Engineer: The target is an ABM domain-containing protein from Bacteroidota: METQTFMLLAEVTVLPEHLAEITALAKATLIPTLREPGCEIFVQTAKQDDPNTLIFFEVFSSEAANQLHLDAPYTQAFFAGVQGKLAQKPTMTLLHHL

The starting antibody Fv has a heavy chain (HC) and a light chain (LC), each numbered sequentially: VH: QVQLVQSGAEVKKPGSSVKVSCKASGGEDDSAPISWVRQAPGQGLEWMGWILPEDRLTNYAQKFQGRVIITADESSNTAYMELNSLKSEDTAVYYCAKLVVGLKKTDGKEESEYEMIWGQGTMVTVSS VL: DIVLTQTPLSLPVSLGDQASISCRSSQSLELFFGQYKLHWYLQKPGQSPKLLIYKATNRASGVPDRFSGSGSGTDFTLKISRVEAEDLGVYFCSQYFVGWPETFGAGTKLELK

Predicted complex (target, then binder):
């Protein structure tokens, strides 16, 4: 019956020579993501002491809403654009509201 | 619902060009590319290229680089594929296709949707 | 460029048989968070291709549950548990991901013996 909020923290560590390019790709996803019917929060940040590490805080109305985001063309373009340009595999940490 | 409607069949002479249109209707999101894929009679599917209509960024298959031009007119929701210097081996059905994703709510439960929408195909025959 | 190799290219069956089609990729099709770029289509004579399975394992809307997809990395399989007459046609695997060049397998013709 009820849909549970889907909350996550994604971490993307970029090879330094690609940081500007990948930051631009990430920024291109902001407005379209905020327009998604299931997107409640979408914030793009970077670590102050390691600006090559991008941190995304994301809240969706459901796991299905998150799947829509992952399937969205602009999200796919971001994933395509970062291929081979990351220092390590991205991570995703599922969260719940306190 | 999104539909892709293509222009009608064409008969062309070798050395000429053809321009096929693909009009999208029923959708609002231009973030997905329009892909062009052809199929010679009795053969498999062959990707030609795509265009992102909003920013008009293109990517062409190596085989068609230099001969294909893919464009889009955002005001009419129409993409175009132009193939130049036609040869008999270019005789094929030409398709456009577009990814459509969505979120559907049924009985209070959200479900994601993933669909590849294809145009009806445009037969291009190249003969003397 | 990614190359998709389908086997077999022709698959004669009797109605009610189980059918299995393989697609092997020259490169891993796995992306982040278990996302796969591999999809399956059925094309019947005179028709546009129709999506059957997306992201290796997910059935598209309206696709009967006798169709299933499996695999990971470079090796993928489409299975039909009980072939019906409407299932005859050519099956293609496809690599599709927005922002990337697209690729199709050569096709597998599912036909009656």
């Amino acid at each position: 019956m009820e849909t549970q909020t889907f909350m996550l923290l994604a971490e993307v560590t970029v090879l330094p020579e690609h940081l500007a390019e990948i930051t631009a790709l990430a920024k291109a996803t902001l407005i379209p993501t905020l327009r998604e019917p299931g997107c409640e929060i979408f914030v793009q940040t970077a670590k102050q002491d390691d600006p090559n590490t991008l941190i995304f805080f994301e809240v969706f109305s459901s796991e299905a809403a998150n799947q829509l985001h992952l399937d969205a063309p602009y999200t796919q373009a971001f994933f395509a654009g970062v291929q081979g340009k990351l220092a390590q595999k991205p991570t995703m940490t599922l969260l719940h509201h306190l | 619902q999104v539909q892709l409607v293509q222009s009608g069949a064409e008969v062309k002479k070798p050395g000429s060009s053809v321009k096929v249109s693909c009009k999208a209707s029923g959708g609002e999101d231009d973030s997905a590319p329009i892909s062009w894929v052809r199929q010679a009679p009795g053969q498999g599917l062959e990707w030609m290229g795509w265009i992102l209509p909003e920013d008009r960024l293109t990517n062409y298959a190596q085989k068609f680089q230099g001969r294909v031009i893919i464009t889009a007119d955002e005001s009419s929701n129409t993409a175009y594929m132009e193939l130049n210097s036609l040869k008999s081996e270019d005789t094929a059905v030409y398709y456009c296709a577009k990814l459509v994703v969505g979120l559907k709510k049924t009985d209070g439960k959200e479900e994601s949707e993933y669909e590849m929408i294809w145009g009806q195909g445009t037969m291009v025959t190249v003969s003397s | 460029d990614i190359v998709l190799t389908q086997t077999p290219l022709s698959l004669p069956v009797s109605l009610g048989d189980q059918a299995s089609i393989s697609c092997r990729s020259s490169q891993s099709l796995e992306l982040f968070f278990g996302q796969y770029k591999l999809h399956w289509y059925l094309q019947k004579p005179g028709q546009s291709p129709k999506l059957l399975i997306y992201k290796a394992t997910n059935r598209a809307s309206g696709v009967p549950d006798r169709f299933s997809g499996s695999g990971s990395g470079t090796d993928f399989t489409l299975k039909i548990s009980r072939v019906e007459a409407e299932d005859l046609g050519v099956y293609f695997c496809s690599q599709y991901f927005v922002g990337w060049p697209e690729t199709f397998g050569a096709g597998t013709k599912l036909e009656l013996k």

How does it sit?

Analyst: All structures and binding outcomes here are computed estimates that would need experimental confirmation. HC CDR3 lies against target A64, Q67, L68 and D71, and LC K55 forms a salt bridge with that aspartate. LC CDR3 covers target Q76 to A80, while LC F32 and F33 reach toward target P90.

Engineer: Rank HC S31L+A32F+L99S against the starting design. Which is predicted to bind more strongly?

Analyst: The starting design, by far. HC A32 rests on target P73, while HC S31 and L99 only graze the target. The variant has no reliable pose. Phenylalanine may crowd the proline, but no mutation is isolated.

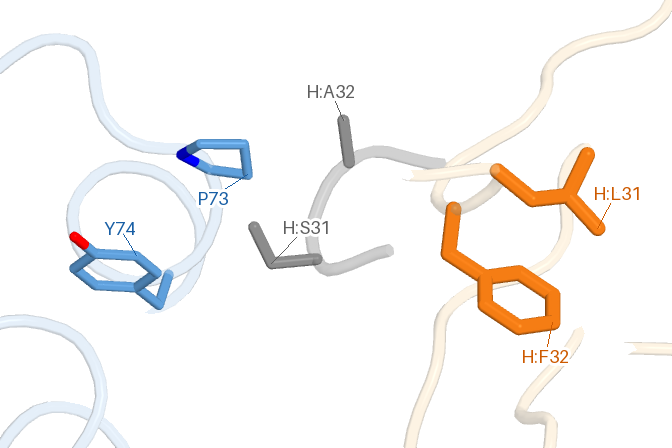
HC S31L+A32F overlaid on the earlier pose near target P73 and Y74, with old side chains gray, new ones orange and target residues blue. Only one of the repeated predictions is pictured each time, with dashes for its possible hydrogen bonds; a bond that most other predictions lack is treated as absent in the text.

Engineer: Does HC A32H+G108K+Y114P reduce predicted affinity?

Analyst: Yes, sharply, and no dependable pose emerges. The mutations enlarge the alanine beside target P73, replace a glycine whose backbone bonds to target T3, and remove a ring lying on target D71. Proline also restricts the backbone, so several causes are plausible.

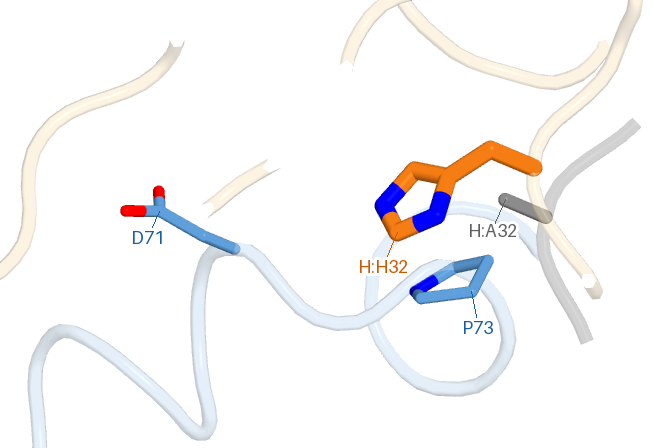
HC A32H near target D71 and P73.

Engineer: Does HC L52I+D55L with LC K37Y improve recognition?

Analyst: Yes, predicted recognition improves, making this the best design so far. None of the original residues has a steady contact. Now LC Y37, in CDR1, hydrogen-bonds to target D71, HC L55 brushes target Y74, and HC I52 still lacks a partner. Tyrosine's hydroxyl suits a carboxylate, though the three mutations share the credit.

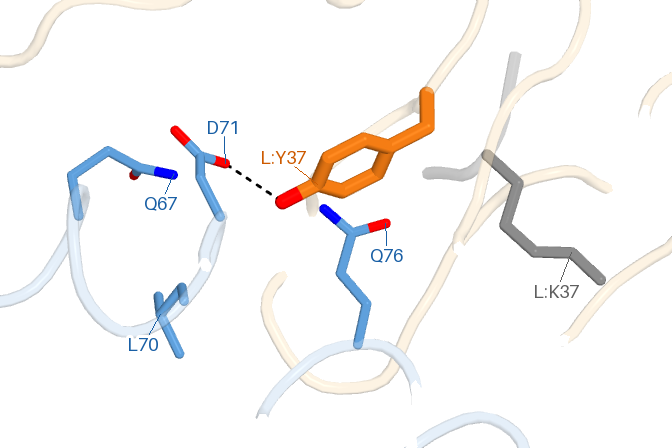
LC K37Y with target Q67, L70, D71 and Q76.

Engineer: How does HC E54R with LC F97P rank against that?

Analyst: The variant is predicted to bind more strongly, so both mutations stay. LC P97 keeps phenylalanine's contacts with target Q76, F79 and A80. HC E54 had no steady partner, and the arginine lands near target R35, a like charge that hardly explains a gain. The benefit may come from a shifted pose, which brings HC S31 onto target P32 and HC W50 onto target A77, while some HC CDR3 contacts go.

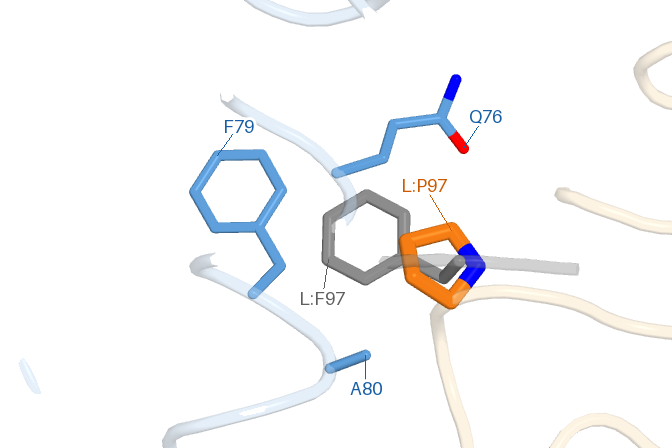
LC F97P with target Q76, F79 and A80, the old binder overlaid on the new pose.

Engineer: Does HC P33L with LC L31T lower affinity?

Analyst: Yes, predicted affinity falls steeply. HC L33 still touches target P73, but the smaller, polar LC T31 loses leucine's contact with target F79. The binder shifts, and HC L57 leaves target A24 and L25. Losing nonpolar packing on both chains probably hurts.

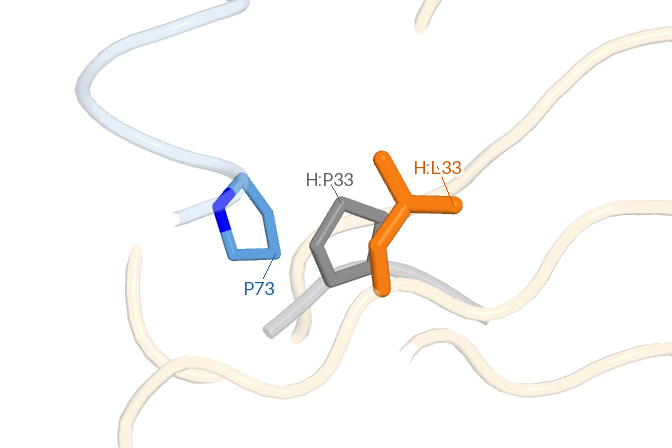
HC P33L beside target P73, the old binder overlaid on the new pose.

Engineer: Does HC A32N with LC F33N improve recognition?

Analyst: Yes, the prediction improves, and this becomes the best design so far. HC N32 keeps alanine's contact with target P73 and adds a hydrogen bond to the target's Y74 backbone. LC F33 had no steady contact left, whereas asparagine bonds to target Q67 and rests on target L70. Compact amides seem to suit both sites, where polar partners are within reach.

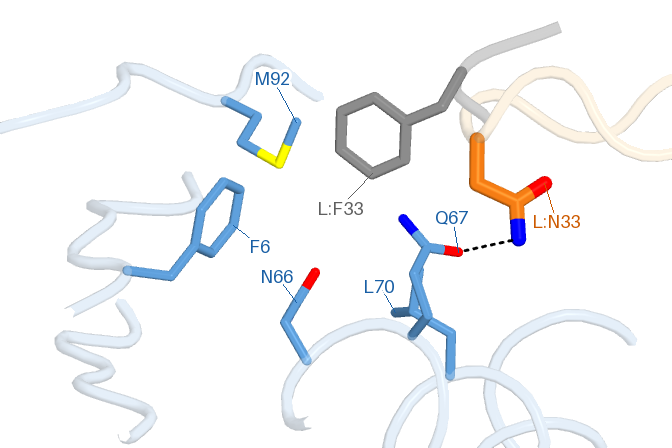
LC F33N among target F6, N66, Q67, L70 and M92.

Engineer: Which ranks higher, LC Y37H+Y96L or the best design so far?

Analyst: The best design so far, by a wide predicted margin. LC Y37 bonds to target D71, and LC Y96 lies on target A80. Shorter replacements may reach neither, but the variant's pose is too uncertain to tell.

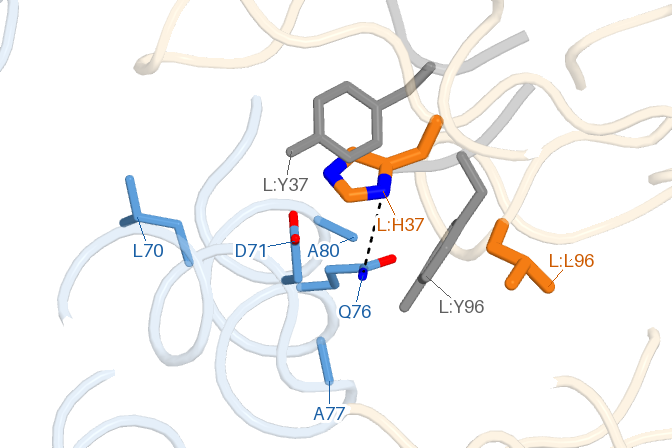
LC Y37H+Y96L near target L70, D71, Q76, A77 and A80.

Engineer: Does HC S112Y with LC W100T cost affinity?

Analyst: Yes, a great deal in the prediction. HC Y112 retains serine's hydrogen bond to target D71 and adds contact with target Q67 and L68. However, LC W100 covered target A80 and Q83, with a backbone hydrogen bond to the latter, and threonine only skims the alanine. The pose moves, perhaps because the large ring is gone or the new tyrosine needs room.

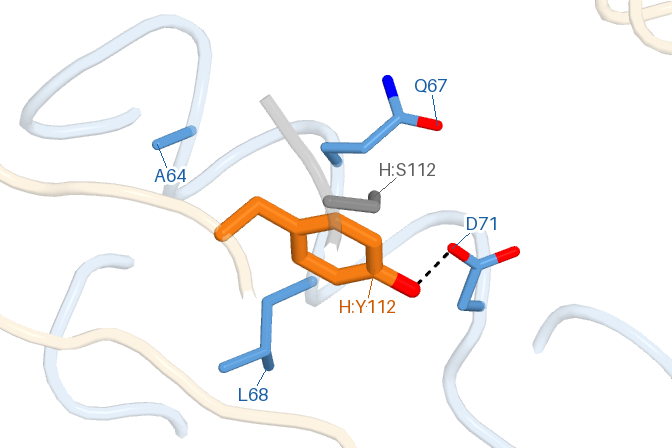
HC S112Y with target A64, Q67, L68 and D71, the old binder overlaid on the new pose.

Engineer: Is recognition better with HC R54K and LC Y96D?

Analyst: No, it is predicted to be much worse. By now HC R54 lies against target I31. Lysine loses that contact and sits near the positive target R35. LC D96 gives up tyrosine's packing on target A80, a nonpolar spot unlikely to welcome a charge, and the binder shifts.

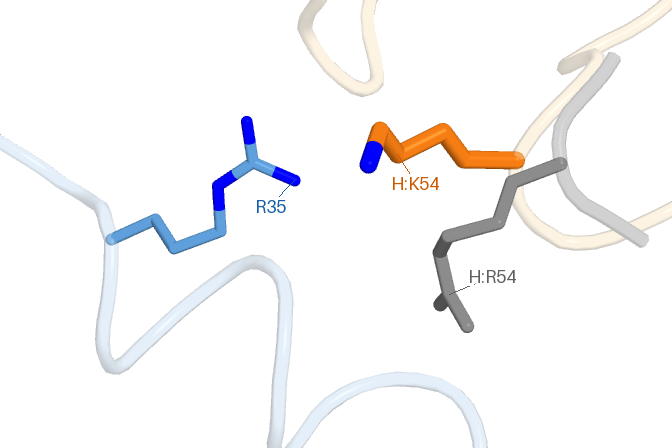
HC R54K near target R35, the old binder overlaid on the new pose.

Engineer: Rank HC S31D with LC Y96L+W100Y against the best design so far.

Analyst: The variant is predicted to be far weaker. HC D31 stays on target P32 and gains a salt bridge to target R35. But LC L96 loses target A80, and LC Y100 keeps that alanine while losing target Q83. The salt bridge apparently cannot offset weaker LC CDR3 packing and an altered pose.

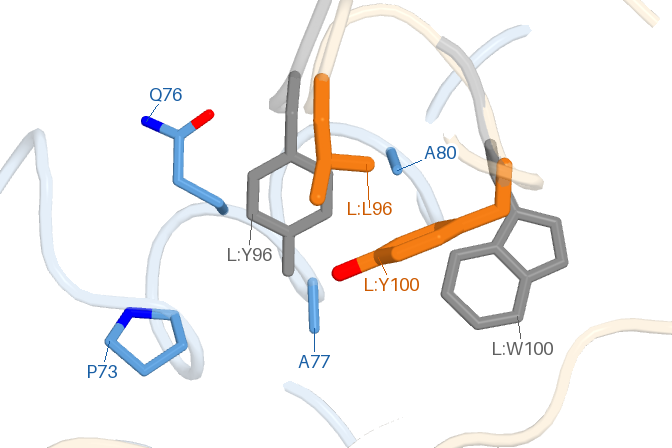
LC W100Y+Y96L with target P73, Q76, A77 and A80, the old binder overlaid on the new pose.

Engineer: Does HC I52T with LC Y37R weaken binding?

Analyst: Yes, predicted binding drops heavily, with no trustworthy pose. HC I52 only grazes target A28, while LC Y37 bonds to target D71. Arginine could in principle pair with that aspartate, so tyrosine's shape may matter more than charge, although the threonine could also be responsible.

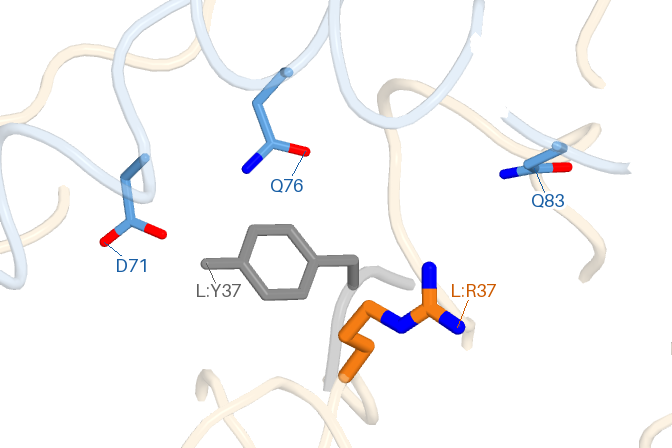
LC Y37R near target D71, Q76 and Q83.

Engineer: Does HC P33T+Y114F help recognition?

Analyst: No, predicted recognition worsens greatly. HC T33 still meets target P73, and HC F114 still lies on target D71, but without the hydroxyl its bond to target Q76 disappears. The pose shifts too. That bond, or proline's shaping of HC CDR1, may help hold the orientation.

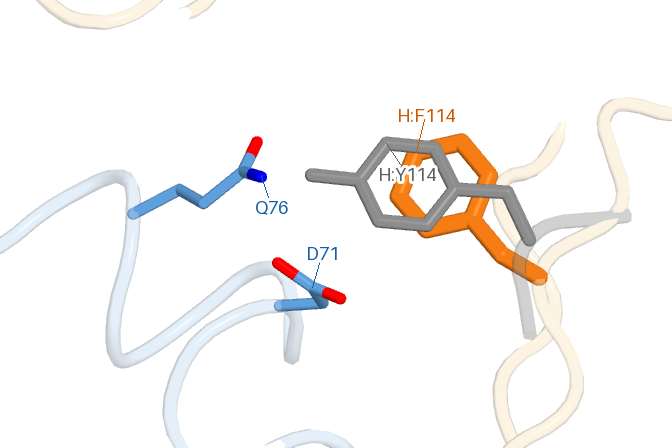
HC Y114F with target D71 and Q76, the old binder overlaid on the new pose.

Engineer: Which binds more strongly, HC P33F+R54V+L57F or the best design so far?

Analyst: The predictions strongly favor the best design so far. HC F33 keeps target P73, but HC V54 loses target I31, and HC F57 touches only target L25, where leucine also reached target A24. The binder moves, suggesting that nonpolar residues here also need the right shape.

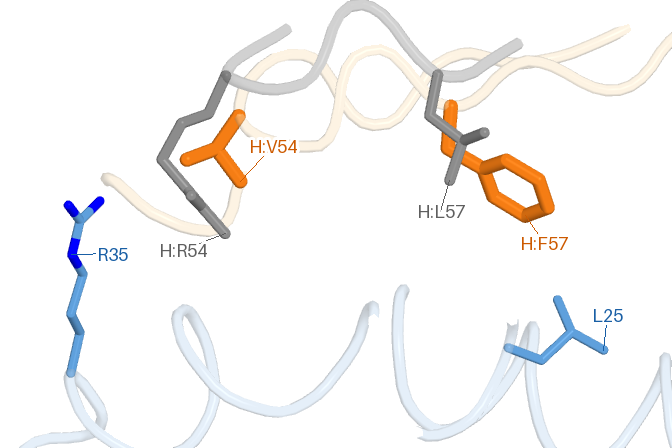
HC L57F+R54V with target L25 and R35, the old binder overlaid on the new pose.

Engineer: Does HC R54S+L99Q with LC Y37H reduce affinity?

Analyst: Yes, the predicted loss is large. HC S54 loses target I31. HC Q99 trades leucine's packing on target P73 for a bond to the target's D71 backbone. LC H37 loses the bond to target D71 and merely brushes target Q76. In the shifted pose, the new bond seems poor compensation.

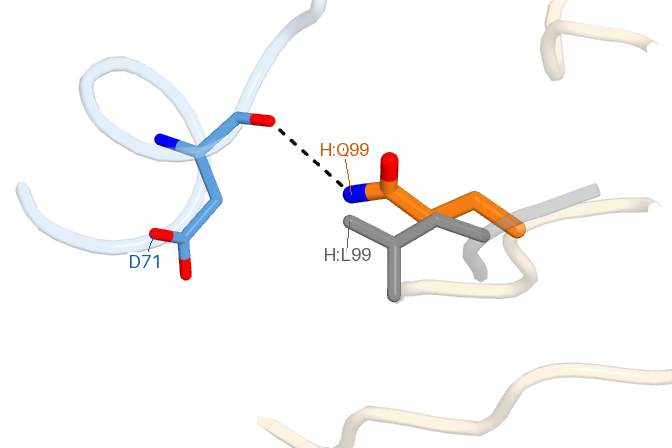
HC L99Q beside target D71, the old binder overlaid on the new pose.

Engineer: Does HC R54I+S112M with LC P97N improve recognition?

Analyst: No, the prediction is far poorer and gives no settled pose. Methionine lacks the hydroxyl HC S112 offers target D71, isoleucine shortens the side chain lying on target I31, and asparagine replaces a rigid ring against target F79 and A80. Any could contribute.

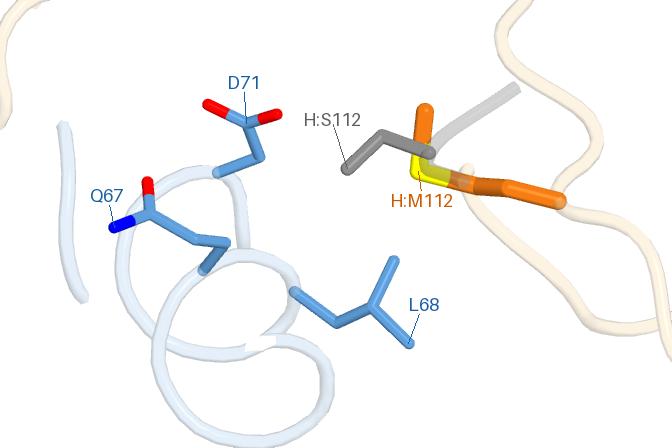
HC S112M overlaid on the earlier pose near target Q67, L68 and D71.

Engineer: How does HC N32H+N59V with LC Y37L rank?

Analyst: Far below the best design so far in predicted binding. HC N59 scarcely touches target G81, but HC N32 bonds to target Y74 and LC Y37 to target D71. Leucine cannot supply that bond, and histidine may fit poorly. Without a reliable pose, this remains inference.

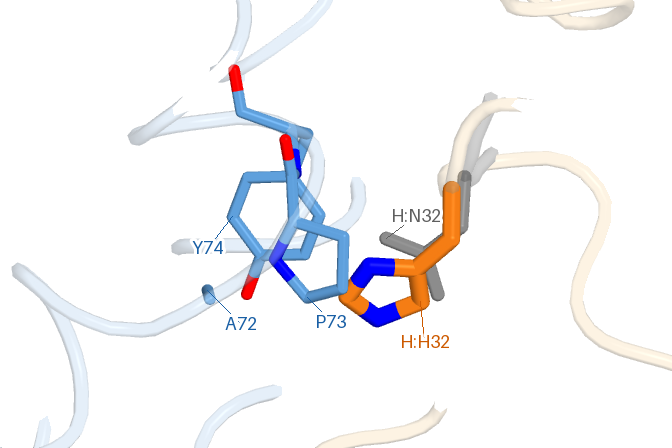
HC N32H overlaid on the earlier pose near target A72, P73 and Y74.

Engineer: Which design is best overall?

Analyst: The one carrying HC A32N+L52I+E54R+D55L and LC F33N+K37Y+F97P. It has a confidently modelled interface and is predicted to bind far better than the start: VH: QVQLVQSGAEVKKPGSSVKVSCKASGGEDDSNPISWVRQAPGQGLEWMGWIIPRLRLTNYAQKFQGRVIITADESSNTAYMELNSLKSEDTAVYYCAKLVVGLKKTDGKEESEYEMIWGQGTMVTVSS VL: DIVLTQTPLSLPVSLGDQASISCRSSQSLELFNGQYYLHWYLQKPGQSPKLLIYKATNRASGVPDRFSGSGSGTDFTLKISRVEAEDLGVYFCSQYPVGWPETFGAGTKLELK

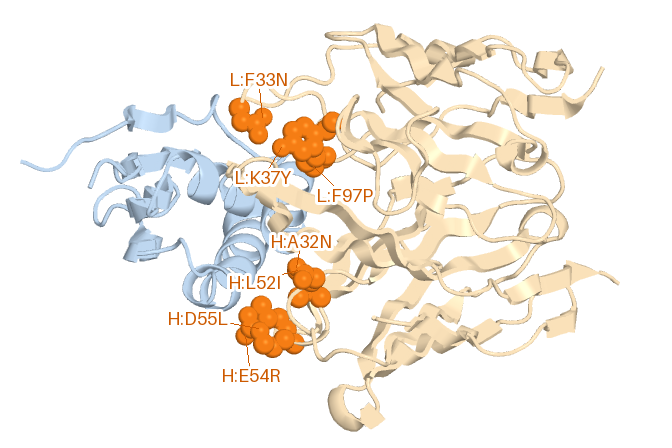
The final complex, with the target pale blue, the binder pale orange and side chains that differ from the start as orange spheres.

Engineer: What does this target want from a binder?

Analyst: The predictions favor surrounding target D71 with hydroxyls from LC Y37 and HC S112, plus the charge of LC K55. Nearby, HC Y114 bonds to target Q76, LC N33 and Q35 offer amides to target Q67, and HC N32 bonds to the target's Y74 backbone.

They also favor fitted nonpolar packing: HC P33 and L99 on target P73, LC L31 and P97 on target F79, and the aromatic LC Y96 and W100 on target A80. HC W50, L55, L57 and the long R54 cover the helical face from target A24 to I31.

The predictions discourage bulky rings at HC 32, smaller residues at LC 96 and 100, and replacing LC Y37, HC P33 or HC R54. They also warn against gaining one contact while displacing HC CDR2 from that helix. Every variant combines mutations, so these single-position preferences remain inferences.